Q: What chemical problem does this site on a GrpB family protein from Bacillota pose for a 63-residue minibinder?

A: The site is mostly loops, mixing nonpolar side chains with polar groups and exposed backbone. A helical binder has to cover the greasy parts without leaving buried polar groups unpaired. All structures and binding changes here are computed predictions, not laboratory measurements.

Q: The target sequence is: MHTKHIEIENYDPKWLFNFNKIKNILVAKLDGFVLDIEHVGSTAVVGLCAKPILDIDVVIKDYSNFDLIKRKLSKLGYTCEGDLGIPDRFAFCYDESKSKLFRHHLYVCPVFF

The starting binder is: MTLLEVFKEAQKIGERKKEYYKEKDIPIDYKPIKDEIKELVESNGFDPKDARQAWNVALSIMQ

The two are predicted to dock like this:
């Protein structure tokens, strides 16, 4: 049965596997311009139930290279949606119907907490 | 609490706050939620790295 509601699932080790696939693609495009590519959110915590949607942070030192990072991400199909009301975090979307990657949210943010 | 229990509580906080702001039809006010999660983590004896991770857990639910 197909629904638009995405169900909570028990922790699935394939979440880490699929994160690493996406990370490898991002590293290849962004290497030298970002500090890290981090798996975050509930799917990043072993033993935690979650909707099967990865959350991925592209961690930057500051905004000096942000325009370049946006252009590089656009070559991968990502479009910046702005901060969406959350300071120091920029959301990026992509066309899920045309992607072969595991469903994910992508953010660009400075290393600050 | 154990660290896993803290992360489960962060999930519950995220779910409750998402529903609260949805019912009020107002934009989510993230700062007090982040402060609440930081306090949860620190009061249970865990460090700032754990607070960042717990915050990301709650944030992923609310967005």
């Amino acid at each position: 049965m197909h629904t638009k509601h995405i169900e909570i699932e028990n922790y699935d080790p394939k979440w880490l596997f699929n994160f690493n696939k996406i990370k490898n693609i991002l590293v290849a495009k962004l290497d030298g311009f970002v500090l890290d590519i981090e798996h975050v959110g509930s799917t990043a915590v072993v033993g935690l139930c979650a909707k099967p949607i990865l959350d991925i942070d592209v961690v930057i030192k500051d905004y000096s290279n942000f325009d370049l990072i946006k252009r590089k991400l656009s070559k991968l199909g990502y479009t910046c949606e702005g901060d969406l009301g959350i300071p120091d975090r920029f959301a990026f979307c992509y066309d899920e119907s045309k992607s072969k990657l595991f469903r994910h949210h992508l953010y660009v943010c400075p290393v600050f907490f | 609490m154990t660290l896993l229990e803290v992360f489960k509580e962060a999930q519950k906080i995220g779910e409750r706050k998402k529903e609260y702001y949805k019912e009020k039809d107002i934009p989510i006010d993230y700062k007090p939620i982040k402060d609440e999660i930081k306090e949860l983590v620190e009061s249970n004896g865990f460090d700032p790295k754990d607070a960042r991770q717990a915050w990301n857990v709650a944030l992923s639910i609310m967005q």

Each design edits the incumbent, the best binder so far. Does Pro48→Phe undermine what the starting binder does well?

A: No, it is predicted to keep pace, and the incumbent stays. Binder Pro48, in helix 3, has no stable contact with the target. Phenylalanine reaches target Phe113, to no evident benefit.

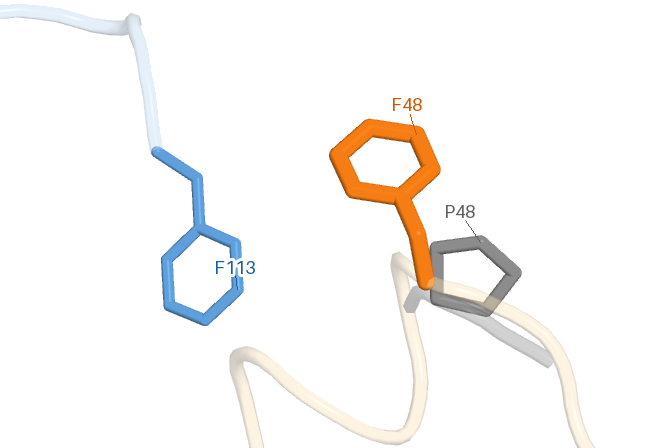
Pro48→Phe beside target Phe113, with the old side chain gray, the new one orange and the target's residues blue. These views use one predicted model apiece and draw its polar contacts as dashes; a bond that most other predictions lack is treated as absent in the text.

Q: Suppose Lys34→Phe + Val57→Asn were present. Would the binder be poorer?

A: Yes, far poorer in the prediction, with no reliable placement on the target. In the incumbent, Lys34 in helix 2 rests against target Phe113, and Val57 in helix 3 against target Gly41 and Leu48. A polar amide may suit the latter patch badly, but either edit could be responsible.

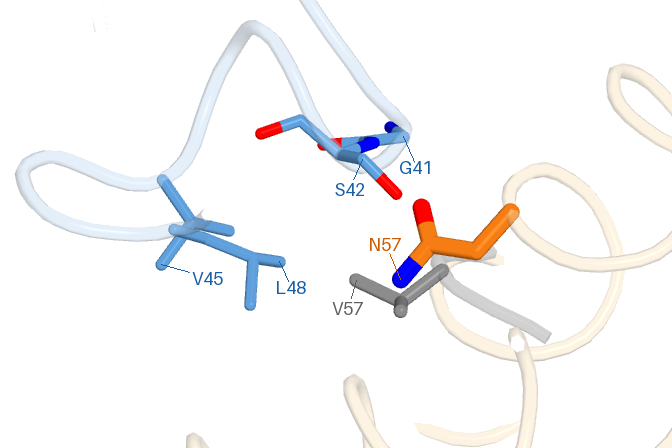
Val57→Asn with target Gly41, Ser42, Val45 and Leu48.

Q: Is it correct to say that Trp55→Tyr outperforms the incumbent?

A: Correct; it is predicted to bind better and becomes the incumbent. Either ring on helix 3 lies against target Phe113. Binder Arg52 trades its salt bridge to target Glu38 for hydrogen bonds to the backbone of target Pro110 and Val111, and binder Lys38 reaches Phe113. Binder Leu59 and Gln63 ease away from target Arg89 and Tyr107, respectively. The smaller ring may let its neighbors settle better.

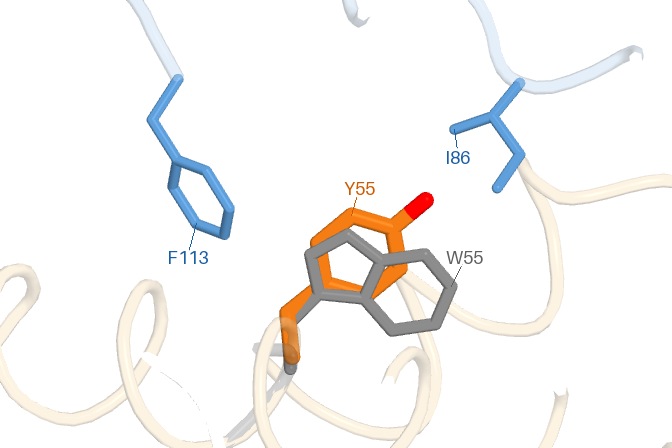
Trp55→Tyr with target Ile86 and Phe113.

Q: Does Leu59→Ala + Gln63→Ile undermine the new incumbent?

A: Yes, predicted binding weakens. Leu59 in helix 3 covers target Ile86, whereas alanine only grazes target Arg89. Isoleucine at the binder's tip sits closer than glutamine against target Ile86 and Tyr107, but the newly gained Lys38 and Arg52 contacts vanish. Neither edit can be blamed alone.

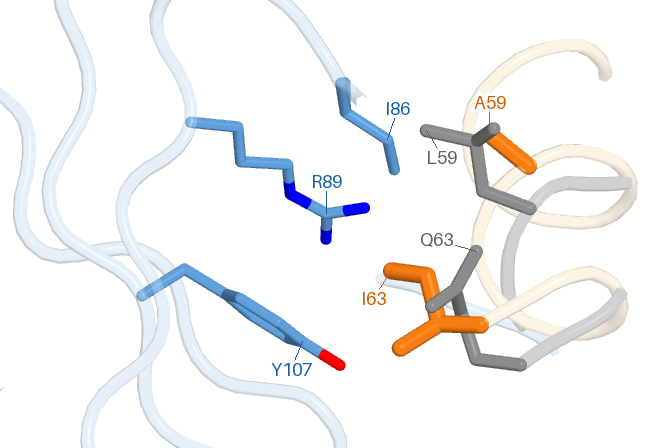
Leu59→Ala + Gln63→Ile with target Ile86, Arg89 and Tyr107.

Q: Would Lys49→Arg make a poorer binder?

A: Yes, a poorer one, as modelled. Neither side chain at this helix 3 position holds a target contact. Binder Arg52 loses its bond to target Pro110, but the contacts offer no clear explanation.

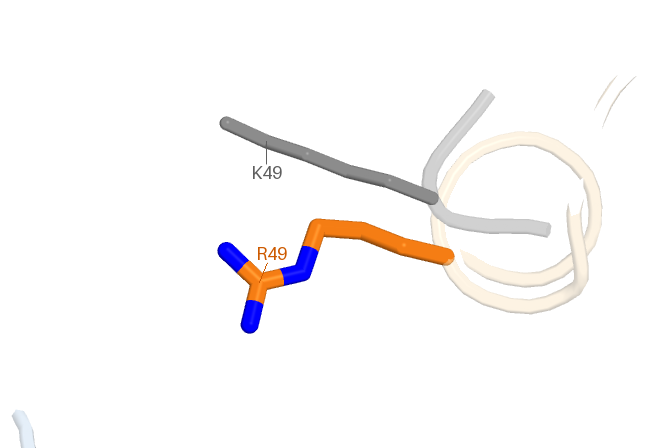
Lys49→Arg, with no target residue near enough to draw.

Q: Does Tyr30→Val + Gln63→Leu outperform the incumbent?

A: No, predicted performance is on par, so neither edit is kept. Tyr30 in helix 2 spans target Gly85, Ile86 and Pro87; valine gives up Gly85. Leu63 meets Ile86 more closely than glutamine, and binder Ile28 joins it. That packing may offset losses elsewhere, including binder Ser60's hydrogen bond to target Ser42.

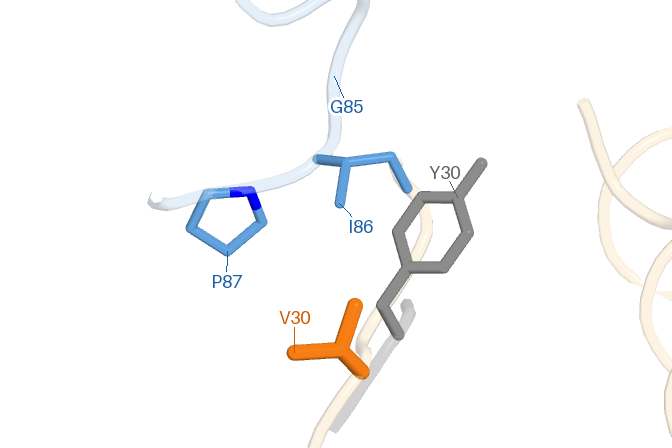
Tyr30→Val with target Gly85, Ile86 and Pro87.

Q: Does Gln11→Leu undercut what the incumbent does well?

A: Yes, it lowers predicted binding. Gln11 in helix 1 touches target Leu48 and hydrogen-bonds to target Ser42 and the Cys49 backbone. Leucine keeps the nonpolar contact but cannot form those bonds, which likely explains the decline.

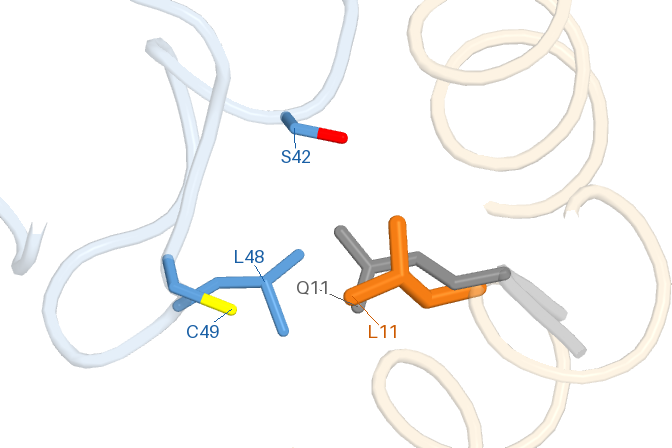
Gln11→Leu with target Ser42, Leu48 and Cys49.

Q: Suppose the design carried Arg52→Phe + Ser60→Gln. Would it bind less well?

A: Yes, far less well by prediction. Arg52 in helix 3 bonds to the backbone of target Pro110, Val111 and Phe112 and leans on Phe113; phenylalanine merely brushes target Asp57. Ser60 sits against target Gly41 and bonds to Ser42, while glutamine bonds to Ser42 and the target's Ile53 backbone and touches its Asp55. These new contacts apparently cannot compensate.

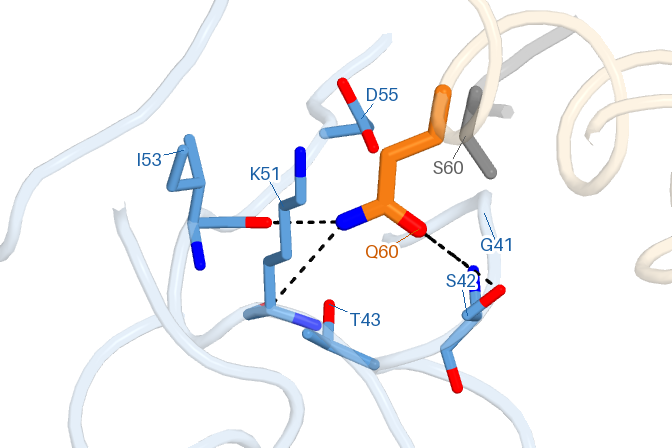
Ser60→Gln with target Gly41, Ser42, Ile53 and Asp55.

Q: Is it correct that Gln11→Thr + Ser60→Asn beats the incumbent?

A: Incorrect; it is predicted to fall far short. Threonine loses Gln11's hold on target Ser42, Leu48 and Cys49. Asn60 bonds to the target's Ser42 backbone and Asp55 but lacks serine's packing against Gly41. Threonine may be too short and asparagine too bulky, though their effects are not separated.

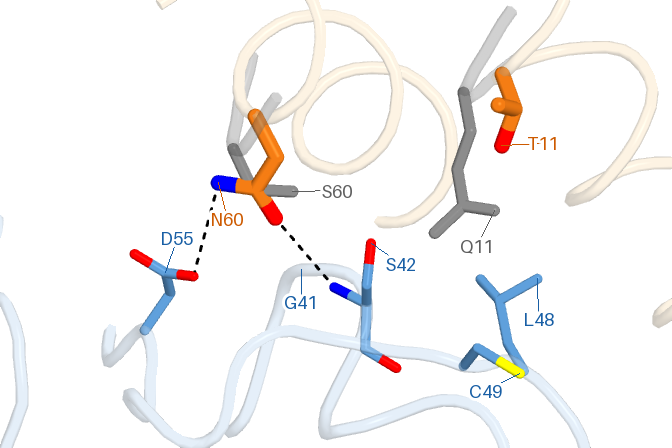
Gln11→Thr + Ser60→Asn with target Gly41, Ser42, Leu48, Cys49 and Asp55.

Q: Does Arg52→Phe alone undermine the incumbent?

A: Yes, modelled binding is worse. The ring meets target Phe112 but cannot donate arginine's hydrogen bonds to the backbone, and binder Lys34 and Lys38 leave target Phe113. The drop is smaller than with Ser60→Gln included, suggesting that glutamine adds harm in that pair.

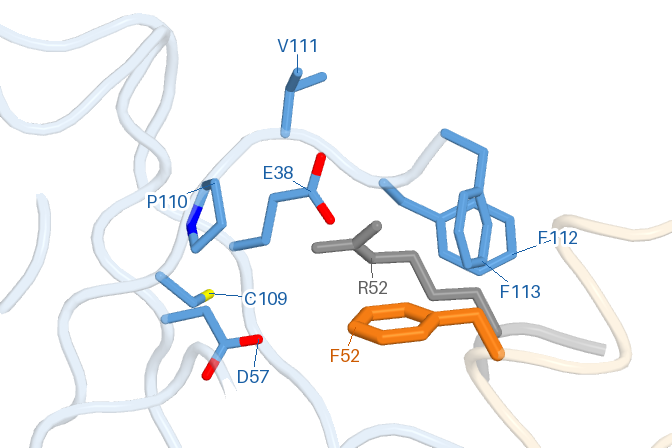
Arg52→Phe with target Pro110, Val111, Phe112 and Phe113.

Q: With Leu4→Ala + Val57→Thr, would the binder be poorer?

A: Yes, it is expected to be much poorer. Leu4 in helix 1 and Val57 both touch target Leu48, and neither replacement does. Threonine stays against target Gly41 and bonds to its backbone, but binder Gln11 loses its hydrogen bonds. Uncovering Leu48 plausibly loosens this whole region.

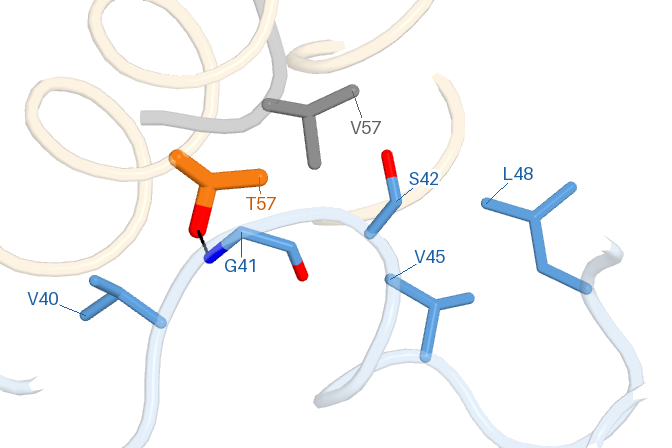
Val57→Thr with target Val40, Gly41, Ser42, Val45 and Leu48.

Q: Is it fair to say that Tyr55→Phe outperforms the incumbent?

A: No, the prediction puts them level, and tyrosine stays. Phenylalanine only skims target Phe113, which binder Lys34 and Lys38 leave, while binder Arg52 pairs with target Glu38 and binder Gln63 bonds to target Asp55. The hydroxyl seems dispensable, so tyrosine's advantage over tryptophan may lie in size.

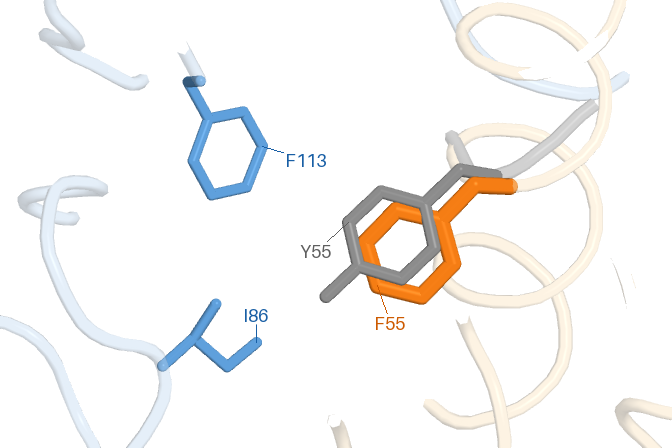
Tyr55→Phe with target Ile86 and Phe113.

Q: Does Tyr30→Phe + Leu59→Val weaken the incumbent?

A: Yes, computed binding declines. Phe30 keeps target Ile86 and Pro87 but loses Gly85, and Val59 scarcely reaches the Ile86 that leucine covers. Binder Ser60 also loses its bond to target Ser42. Leucine's reach may matter, although its shortening again comes with another edit.

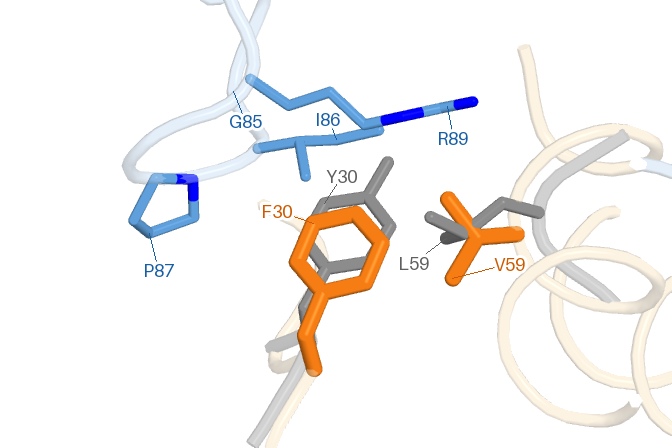
Tyr30→Phe + Leu59→Val with target Gly85, Ile86, Pro87 and Arg89.

Q: Suppose Lys38→Arg were present. Would binding suffer?

A: Yes, it is predicted to suffer. Both side chains extend from helix 2 to target Phe113, and binder Gln63 even gains a bond to target Asp55. The contacts do not account for this result.

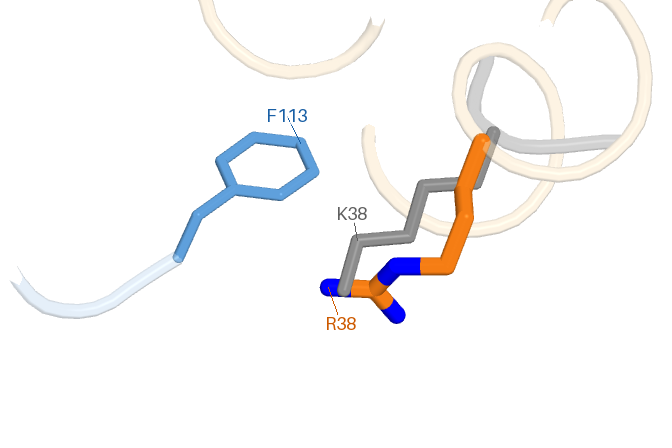
Lys38→Arg with target Phe113.

Q: Is it correct that Leu4→Asn + Val57→Gln outperforms the incumbent?

A: Incorrect; it fares far worse in the prediction, and no dependable bound arrangement emerges. Both edits replace nonpolar partners of target Leu48 with amides, which are probably costly to bury there.

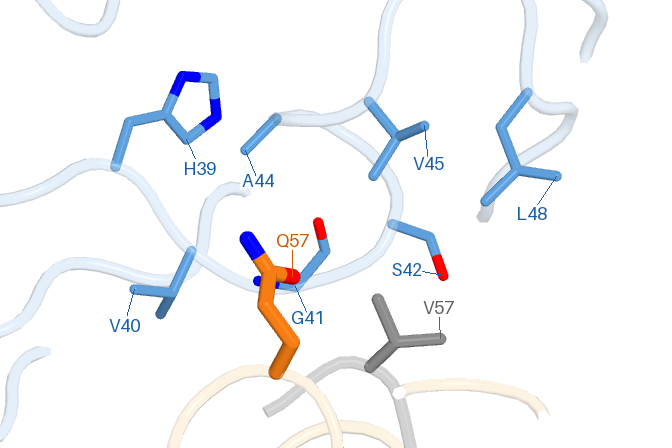
Val57→Gln with target Val40, Gly41, Ser42, Val45 and Leu48.

Q: Does Ala51→Leu + Leu59→Pro undermine the incumbent?

A: Yes, predicted binding falls sharply, and the binder's position becomes uncertain. In the incumbent, Ala51 grazes target Phe113 and Leu59 covers target Ile86. Proline may distort helix 3, or the larger residue at 51 may crowd the interface.

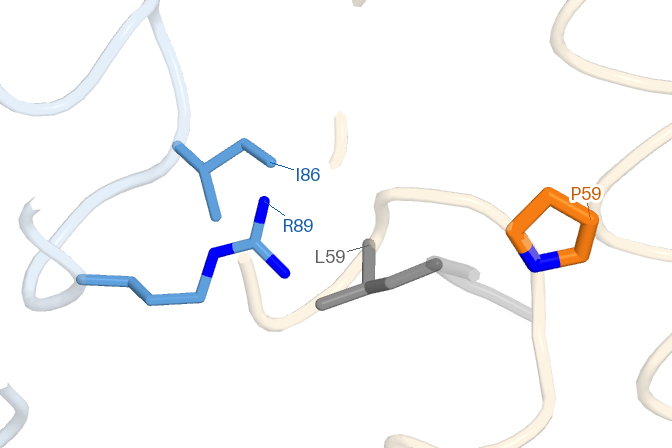
Leu59→Pro, laid onto the incumbent's pose, with target Ile86 and Arg89.

Q: Would Val57→Ala leave a poorer binder?

A: Yes, a poorer one by prediction. Alanine's backbone bonds to target Ser42, but valine's fit against target Gly41 and Leu48 is gone, as are binder Arg52's bonds to target Pro110 and Val111. This single edit suggests that nonpolar bulk matters here.

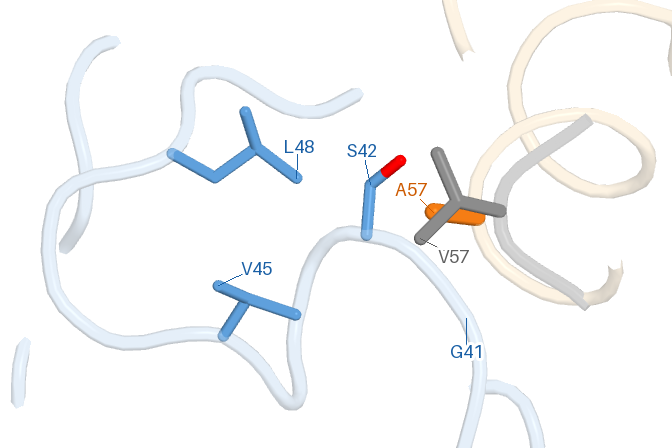
Val57→Ala with target Gly41, Ser42, Val45 and Leu48.

Q: Is it correct that Lys8→Arg + Asn56→Ala outperforms the incumbent?

A: Correct; it has better predicted binding, and both edits are kept. Arg8 in helix 1 retains lysine's contact with target Leu48 and adds a hydrogen bond to the target's Gly47 backbone. Ala56, like asparagine, touches target Val40, and binder Gln63 gains a bond to target Asp55. Arginine's reach could help, as could alanine's nonpolar, helix-favoring character; the credit cannot be divided.

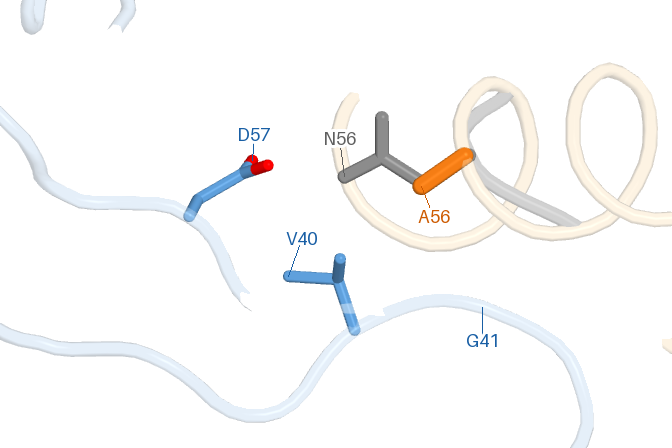
Asn56→Ala with target Val40, Gly41 and Asp57.

Q: Which design is best overall?

A: The one carrying Lys8→Arg + Trp55→Tyr + Asn56→Ala, predicted to bind far better than the start, with a confidently modelled interface. Its sequence is: MTLLEVFREAQKIGERKKEYYKEKDIPIDYKPIKDEIKELVESNGFDPKDARQAYAVALSIMQ

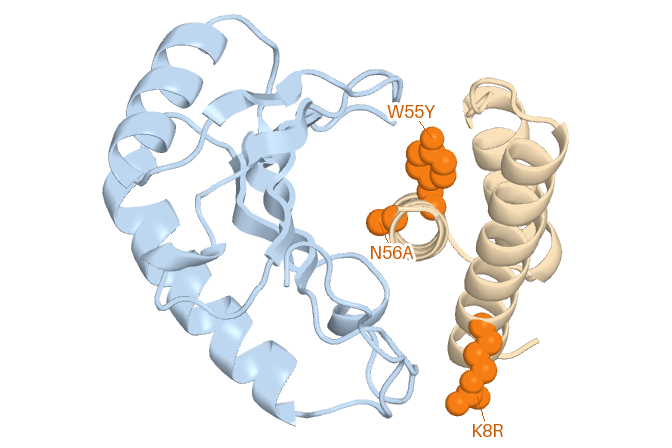
The final complex, with the target pale blue, the binder pale orange and side chains that differ from the start as orange spheres.

Q: What does this target want from a binder?

A: The predictions favor nonpolar cover combined with hydrogen bonds to loop backbone. Around target Leu48, that means binder Val57, supported by Phe7 and probably Leu4, with Gln11 bonding to target Ser42 and Cys49. Binder Arg8 and Ala56 are favored as a pair, and a small serine seems to suit position 60.

At the target's Pro110 to Phe113 stretch, they favor binder Arg52 as a hydrogen-bond donor, tyrosine or phenylalanine at 55, and lysine over arginine at 38. Binder Leu59 and Tyr30 cover target Ile86, though positions 30 and 63 tolerate some joint change.

They disfavor shrinking Val57 or removing the hydrogen-bonding groups at 11 and 52. On evidence from combined edits, they also disfavor polar residues at 57, larger ones at 60, and shorter ones or proline at 59. An added contact alone is no assurance of better predicted binding.